Side chains at the interface of a minibinder and a host attachment protein

The target is a host attachment protein from Rhodospirillales, or possibly one domain of it. Its site combines a helical surface, rich in lysine, arginine and alanine, with a neighboring strand.

Target sequence: MKPVRSWIVVADGAHARILENDGPGKGLSPLPEEEKHHSHRPTREINADRPGRTHDRLGPGRHAMEPPSDAHRQEKQRFAAKLAERLNAAAAARSYDRLILVAPAKTLGDLRRGLSKETAAKVHAELAKDLTPLADAELPEHLEKVIAL

The starting design is a helical minibinder of 94 residues: SQAERELIDLMADVLLAAWDIVDEILDGDGEDYSEEELELVYEVLDIFLRLRRRLRRKFLSGEATAEELQAELRREHRRVRAEFRRRKEELERQ

The two are predicted to dock like this:
Amino acid sequence: MKPVRSWIVVADGAHARILENDGPGKGLSPLPEEEKHHSHRPTREINADRPGRTHDRLGPGRHAMEPPSDAHRQEKQRFAAKLAERLNAAAAARSYDRLILVAPAKTLGDLRRGLSKETAAKVHAELAKDLTPLADAELPEHLEKVIAL
Amino acid sequence: SQAERELIDLMADVLLAAWDIVDEILDGDGEDYSEEELELVYEVLDIFLRLRRRLRRKFLSGEATAEELQAELRREHRRVRAEFRRRKEELERQ
């Protein structure tokens, strides 16, 4: 039997990246992003110095905690809907076999509402955590209970 | 094939049932969720992922039809939803 291709989606209400695993022992490979994360140069020469920048989603200045407005909440919902559309299209194209969703609980809820039945059937695990600040190298320790890398 | 579609539907419906309950536990936009609420979510997800594995096994082995497994899912969905609704209410009375 051929290896199972898993996509690991690491997201929050404004950021997302997808990593790919092609079976036990194969580790994680980042998927090129066409937008948002500005992965414009395709060199898989992974930014080895990303860890030097630290997982600092809150580091660029913790903004004052405004109450979420309808517009702010709607923006996060639209972001999650677009991500879900991408995951649905990729499922229909058979780009992956299993899906692992890693995001804060609110983002997971927004994603669930947009996933097709075909995509939902491929969901292998969910992790209700915001791991977007972590470097890719830090992800495996958080995923070891849900997938063999 | 028809069997493949039935399996896909069954697997999806298990996760949708879990997500229905998770949404009830995490009711309320814009709020931070407590560690206790998230623990309830993880318990629900674990229950339904184990159920999904069991139902998939029964389907693939021919032990039960898709219709019978959907009925089992509906019964488990109702049972688990009632249990976690009660546990969420207990949590809120602390």
């Amino acid at each position: 039997m051929k290896p199972v291709r898993s996509w690991i989606v690491v997201a929050d209400g404004a950021h997302a990246r997808i990593l790919e695993n092609d079976g036990p022992g194969k580790g994680l490979s980042p998927l090129p992003e066409e937008e948002k994360h500005h992965s414009h140069r395709p060199t898989r020469e992974i930014n080895a110095d990303r860890p030097g920048r630290t997982h600092d989603r809150l580091g660029p200045g913790r903004h004052a905690m405004e109450p979420p407005s309808d517009a702010h909440r709607q923006e996060k919902q639209r972001f999650a809907a677009k991500l879900a559309e991408r995951l649905n299209a990729a499922a229909a194209a058979r780009s992956y076999d299993r899906l692992i969703l890693v995001a804060p609980a609110k983002t997971l809820g927004d994603l669930r509402r947009g996933l097709s039945k075909e995509t939902a059937a491929k969901v292998h695990a969910e992790l209700a955590k915001d791991l977007t600040p972590l470097a890719d190298a830090e992800l495996p320790e958080h995923l070891e209970k849900v997938i063999a890398l | 094939s028809q069997a493949e579609r039935e399996l896909i539907d069954l697997m999806a419906d298990v996760l949708l049932a879990a997500w229905d309950i998770v949404d009830e536990i995490l009711d309320g936009d814009g709020e931070d969720y407590s560690e206790e609420e998230l623990e309830l979510v993880y318990e629900v997800l674990d229950i339904f992922l184990r159920l999904r594995r069991r139902l998939r096994r029964k389907f693939l082995s021919g032990e039960a039809t898709a219709e019978e497994l959907q009925a089992e899912l509906r019964r488990e969905h109702r049972r688990v939803r009632a249990e976690f609704r009660r546990r969420k209410e207990e949590l809120e009375r602390q």

Every structure and outcome here is a computed prediction, and no binding has been measured. Each step mutates the running best, which at first is the starting design, and is compared with it. Mutations are always in the binder.

Problem: In step 1, Y42 on the binder's second helix hydrogen bonds to the backbone of target A128. What does Y42L do?

Solution: It scores far below the starting design, and the binder can no longer be placed reliably. Leucine's side chain cannot form hydrogen bonds, so losing the link to the strand is the likely cause. Y42 stays.

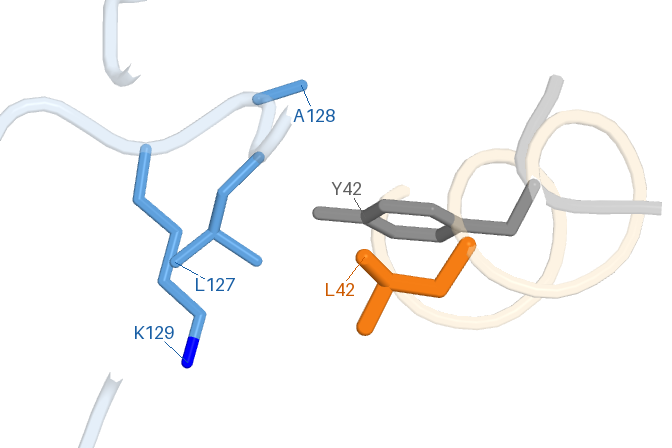
Y42L beside target L127, A128 and K129, with the old side chain in gray, the new one in orange and target residues in blue. Dashes in these pictures mark polar contacts in a single prediction; the discussion ignores those that don't recur across predictions.

Problem: Step 2 pairs V22E on the first helix with L49H on the second. V22 only grazes target R112, as L49 does target H124. How do polar replacements fare?

Solution: The pair is computed to be unfavorable and is dropped. The binder's position becomes uncertain, and such faint original contacts do not explain the loss or show which mutation is responsible.

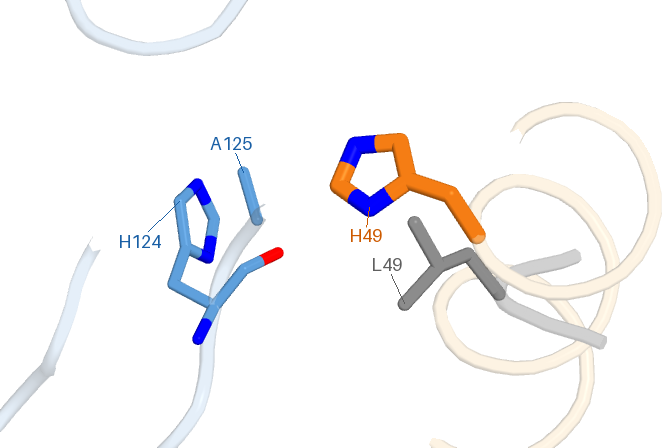
L49H near target H124 and A125.

Problem: W19, on the first helix, lies against target R112, A120 and E126 and hydrogen bonds to E126. What happens in step 3, with W19Y?

Solution: This mutation is expected to hurt, so W19 is retained. No dependable arrangement of the complex emerges. Tyrosine is also aromatic, but its hydroxyl sits differently from tryptophan's ring NH and may be poorly placed for target E126.

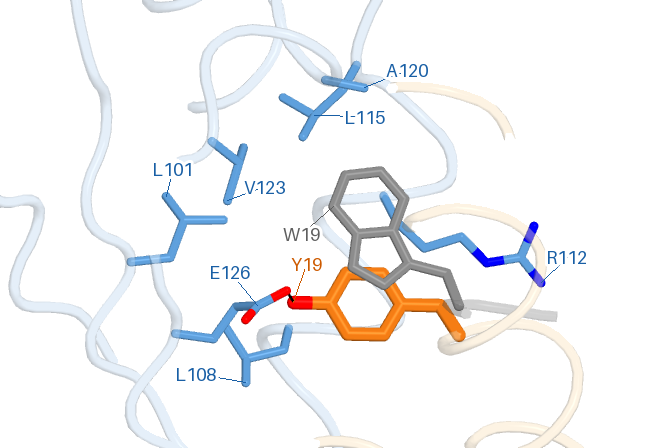
W19Y among target residues including L108, R112, A120 and E126.

Problem: Step 4 combines D13W and E31Q. D13, on the first helix, forms a salt bridge with target K117, while the loop residue E31 brushes target K106. What comes of replacing both acids?

Solution: The variant falls far below the running best and is set aside, with no trustworthy placement on the target. Removing negative charge beside a basic surface could be costly, as could tryptophan's bulk, but the two mutations cannot be judged separately.

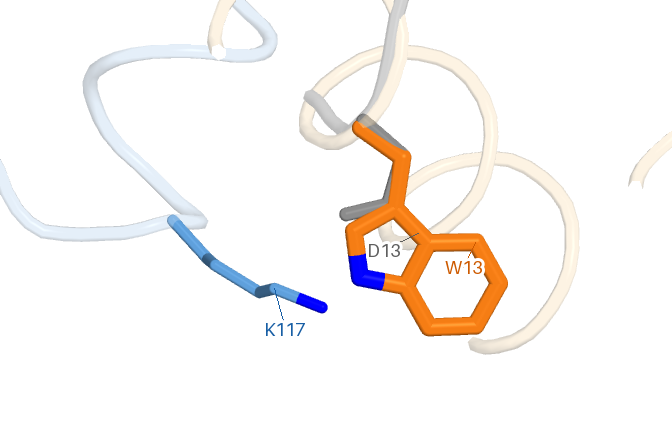
D13W near target K117, with the variant laid onto the earlier design's pose.

Problem: M11, on the first helix, rests against target A121. Step 5 trades one hydrophobic side chain for another with M11L. Does it matter?

Solution: M11L is computed to be strongly favorable and gives a new running best. L11 still meets target A121, but the binder shifts. Its I8 now lies against target K117 and A121, its D9 takes over the K117 salt bridge from D13, and its Y33 leaves target A105. The shorter, branched leucine may let the helix settle more snugly.

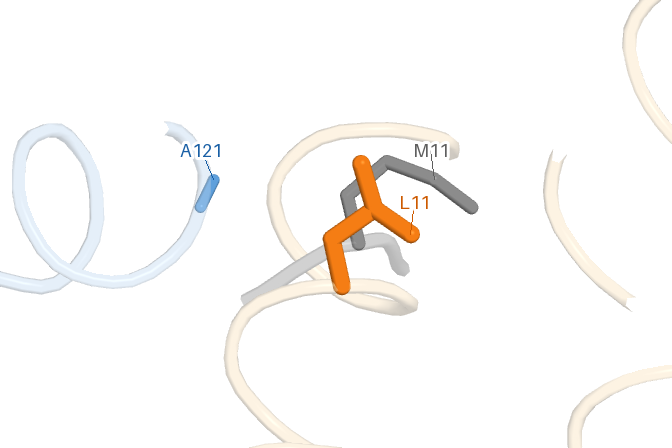
M11L next to target A121.

Problem: In the shifted design, Y42 leans on target A128 and hydrogen bonds to its backbone. What does step 6, Y42Q, bring?

Solution: It scores far above the running best and is carried forward with L11. Q42 hydrogen bonds to the backbone of both target E126 and A128 and lies against L127 between them. An amide can donate and accept hydrogen bonds through separate atoms, which probably suits a strand edge better than tyrosine's single hydroxyl. Leucine offers neither ability.

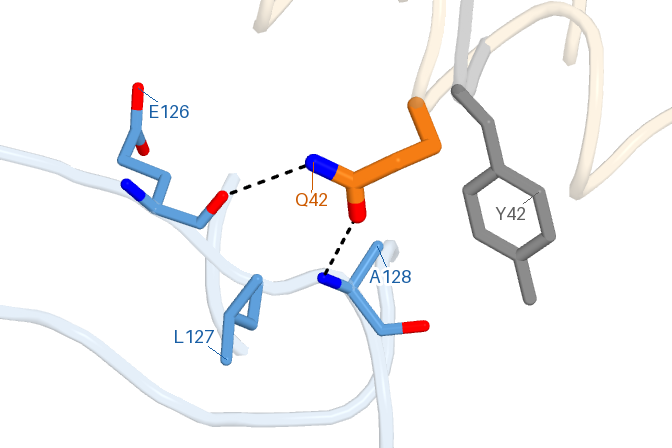
Y42Q alongside target E126, L127 and A128.

Problem: One helical turn along, L45 sits against target E126. How does L45D fare in step 7?

Solution: It is expected to hurt badly, and L45 stays. The prediction no longer settles on a binding position. Aspartate removes a nonpolar surface and would put a negative charge beside the target's glutamate, so repulsion is a plausible cause.

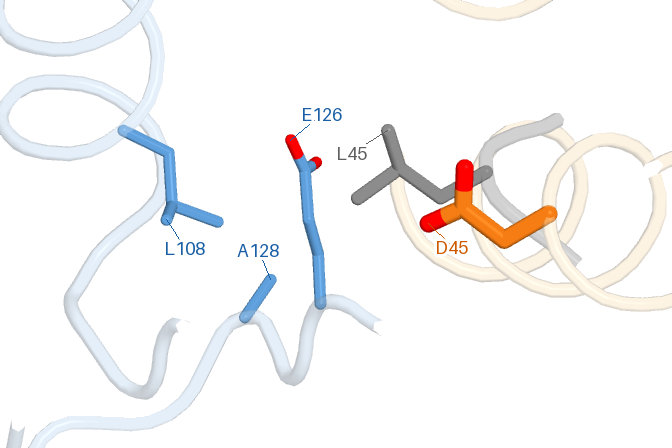
L45D with target L108, E126 and A128.

Problem: Step 8 makes D9Q and A12W. Both positions face target K117, D9 through a salt bridge and A12 through close contact. What is their joint effect?

Solution: Together they are computed to be highly unfavorable, and neither is kept. Q9 hydrogen bonds to target K117, and W12 touches both K117 and A120. The lost charge pairing or crowding by the large ring may outweigh the added contact, though this step cannot tell which.

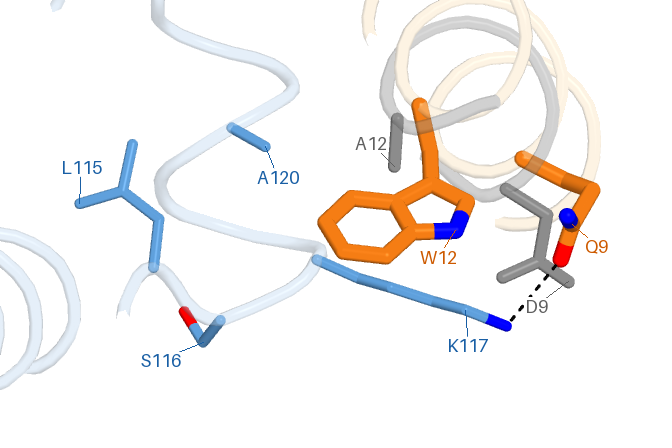
A12W and D9Q near target L115, S116, K117 and A120.

Problem: Q42 bonds to the backbone of target E126 and A128 and touches L127. Step 9 substitutes another long polar side chain with Q42K. What follows?

Solution: The design scores far below the running best, leaving Q42 in place. Its docking is too uncertain to read contacts from. Lysine can donate hydrogen bonds but cannot accept them, and it brings a positive charge, so it probably cannot reproduce the amide's pairing with the strand.

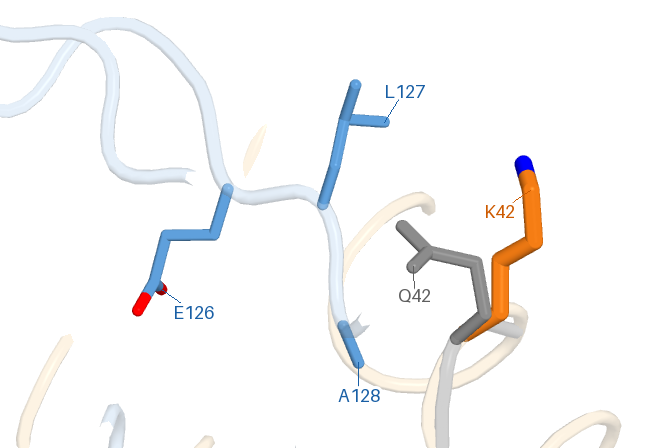
Q42K by target E126, L127 and A128, with the variant superimposed on the earlier design's pose.

Problem: L11 makes a nonpolar contact with target A121. What does L11R do in step 10?

Solution: Arginine is expected to hurt a great deal, so L11 remains. R11 still touches target A121 and adds a hydrogen bond to its backbone. Binder R52 trades its backbone bond with A121 for one with target H124, while binder L26 and E31 reach target A105 and K76, respectively. These gains do not explain the result. Perhaps a long, charged side chain is costly in a spot that suits compact leucine.

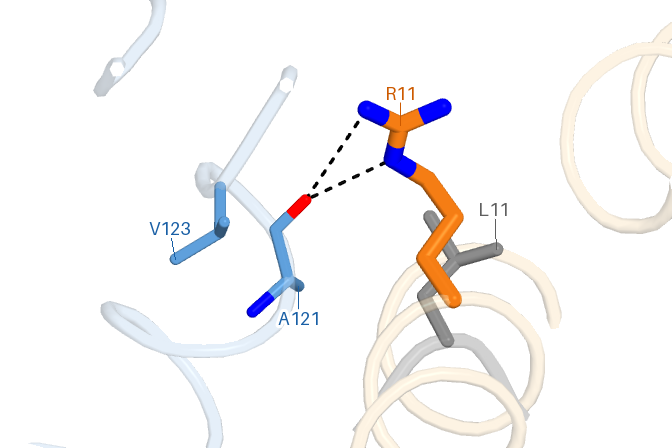
L11R beside target A121 and V123.

Problem: Step 11 joins W19H with L49A. By now W19 contacts target L108, G109, R112 and E126, with a hydrogen bond to E126, and L49 rests on target A125. What do two smaller side chains do?

Solution: The pair scores above the running best, and both mutations are carried forward. H19 keeps the hydrogen bond and all those contacts except G109, while A49 only skims target H124. Binder L16 now touches target R112 and binder R53 touches H124, but binder D23 loses its salt bridge with R112. Histidine, unlike tyrosine, has a ring NH as tryptophan does, which may preserve the bond with less bulk. Neither mutation can be credited alone.

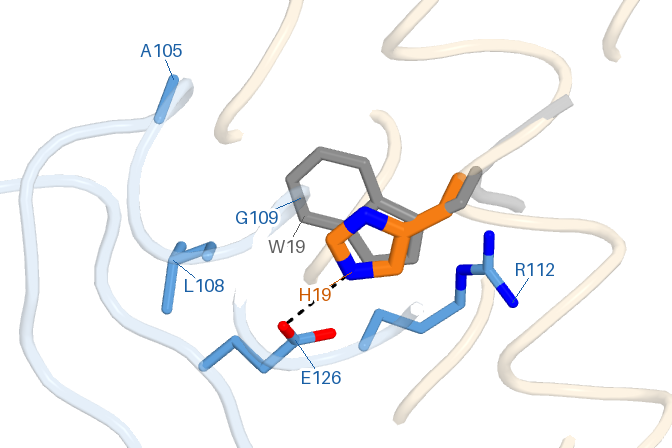
W19H among target A105, L108, G109, R112 and E126.

Problem: D46, on the second helix, forms a salt bridge with target K145. Does lengthening it with D46E in step 12 change anything?

Solution: The variant scores about level with the running best, which keeps D46. E46 makes only glancing contact with target K145, suggesting that this salt bridge contributes little.

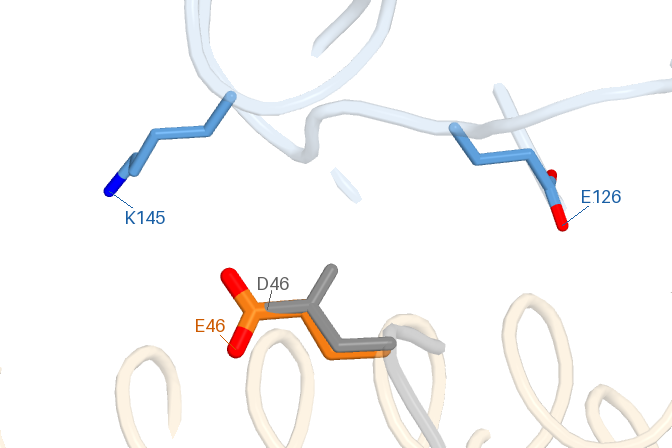
D46E near target E126 and K145.

Problem: Step 13 puts L15H and L16E on the first helix. L15 nestles against target R112, A120 and V123, and L16 touches R112. How does the design respond?

Solution: The pair is computed to be roughly neutral and is not adopted. H15 keeps the same neighbors, while E16 has no lasting contact with the target. Histidine seems able to fill leucine's space, and the L16 contact may be dispensable, although opposing effects could also cancel.

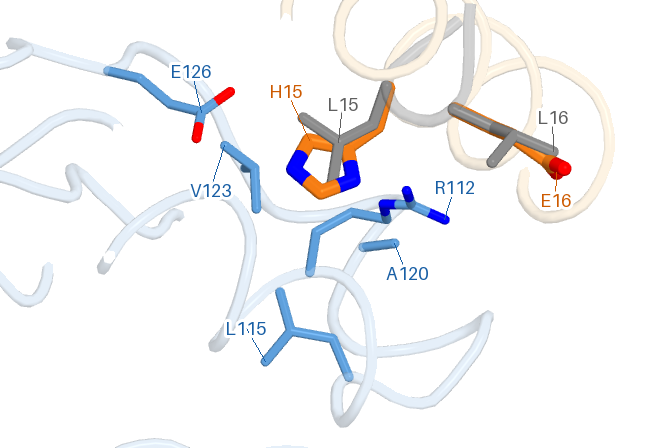
L15H and L16E with target residues including R112, A120 and V123.

Problem: Q2 and R5, at the start of the first helix, make no consistent contact with the target. What do Q2E and R5E do in step 14?

Solution: They are expected neither to help nor to hurt, and the running best is unchanged. Neither glutamate engages the target steadily, so the added negative charge is probably too peripheral to matter.

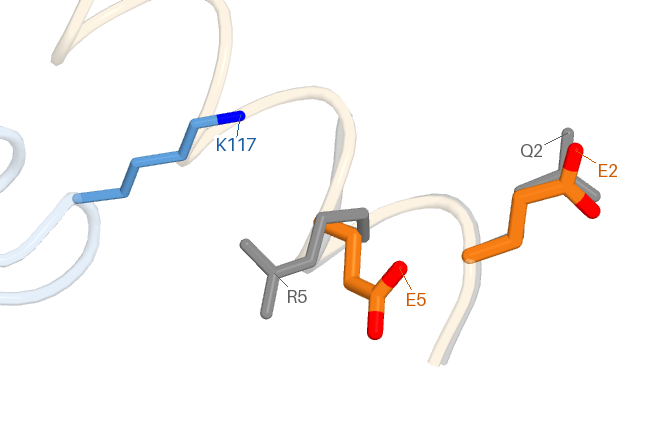
R5E and Q2E shown with target K117.

Problem: R52, on the second helix, hydrogen bonds to the backbone of target A121 and V123 and lies against V123. What happens when step 15 reverses its charge with R52E?

Solution: It scores about the same as the running best, and R52 is kept. E52 hardly reaches those residues, but binder R53 and R56 gain hydrogen bonds to the backbone of target H124 and A121, respectively. These nearby arginines may compensate.

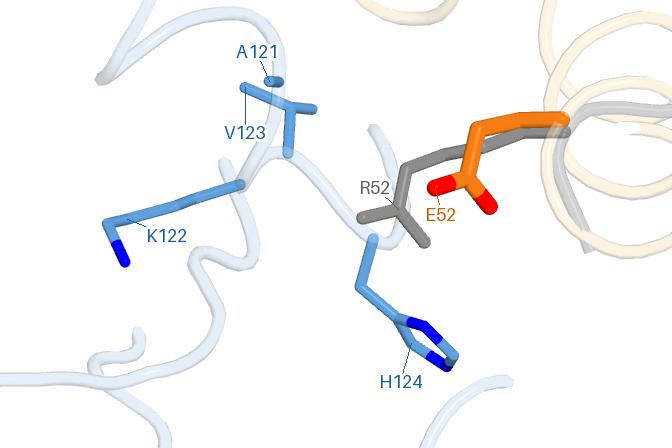
R52E beside target A121, K122, V123 and H124.

The best design overall comes from step 11. It carries M11L, W19H, Y42Q and L49A, scores far above the start, and has a confidently predicted interface.

Final sequence: SQAERELIDLLADVLLAAHDIVDEILDGDGEDYSEEELELVQEVLDIFARLRRRLRRKFLSGEATAEELQAELRREHRRVRAEFRRRKEELERQ

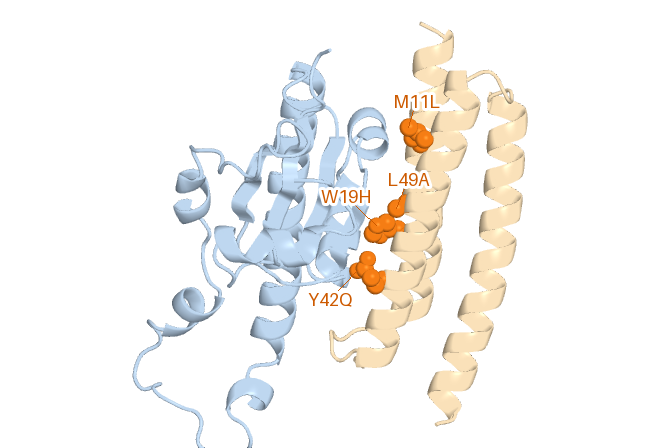
The whole final complex, with the target in pale blue, the binder in pale orange and side chains that differ from the start as orange spheres.

Against this target, the predictions most clearly favor a compact hydrophobic leucine at binder position 11, facing target A121, and a glutamine at 42, pairing with the backbone of target E126 and A128. Around target E126 they also favor a nonpolar leucine at 45 and a ring with an NH group at 19, where histidine does best in company with alanine at 49. Facing target K117, they favor keeping an acid at 9 together with a small residue at 12. Binder positions 2, 5, 15, 16, 46 and 52 tolerate the mutations tried.

The predictions argue against arginine at 11, tyrosine at 19, leucine or lysine at 42 and aspartate at 45. They also disfavor V22E with L49H, and both pairs that remove the acid partnering target K117 while placing a tryptophan nearby.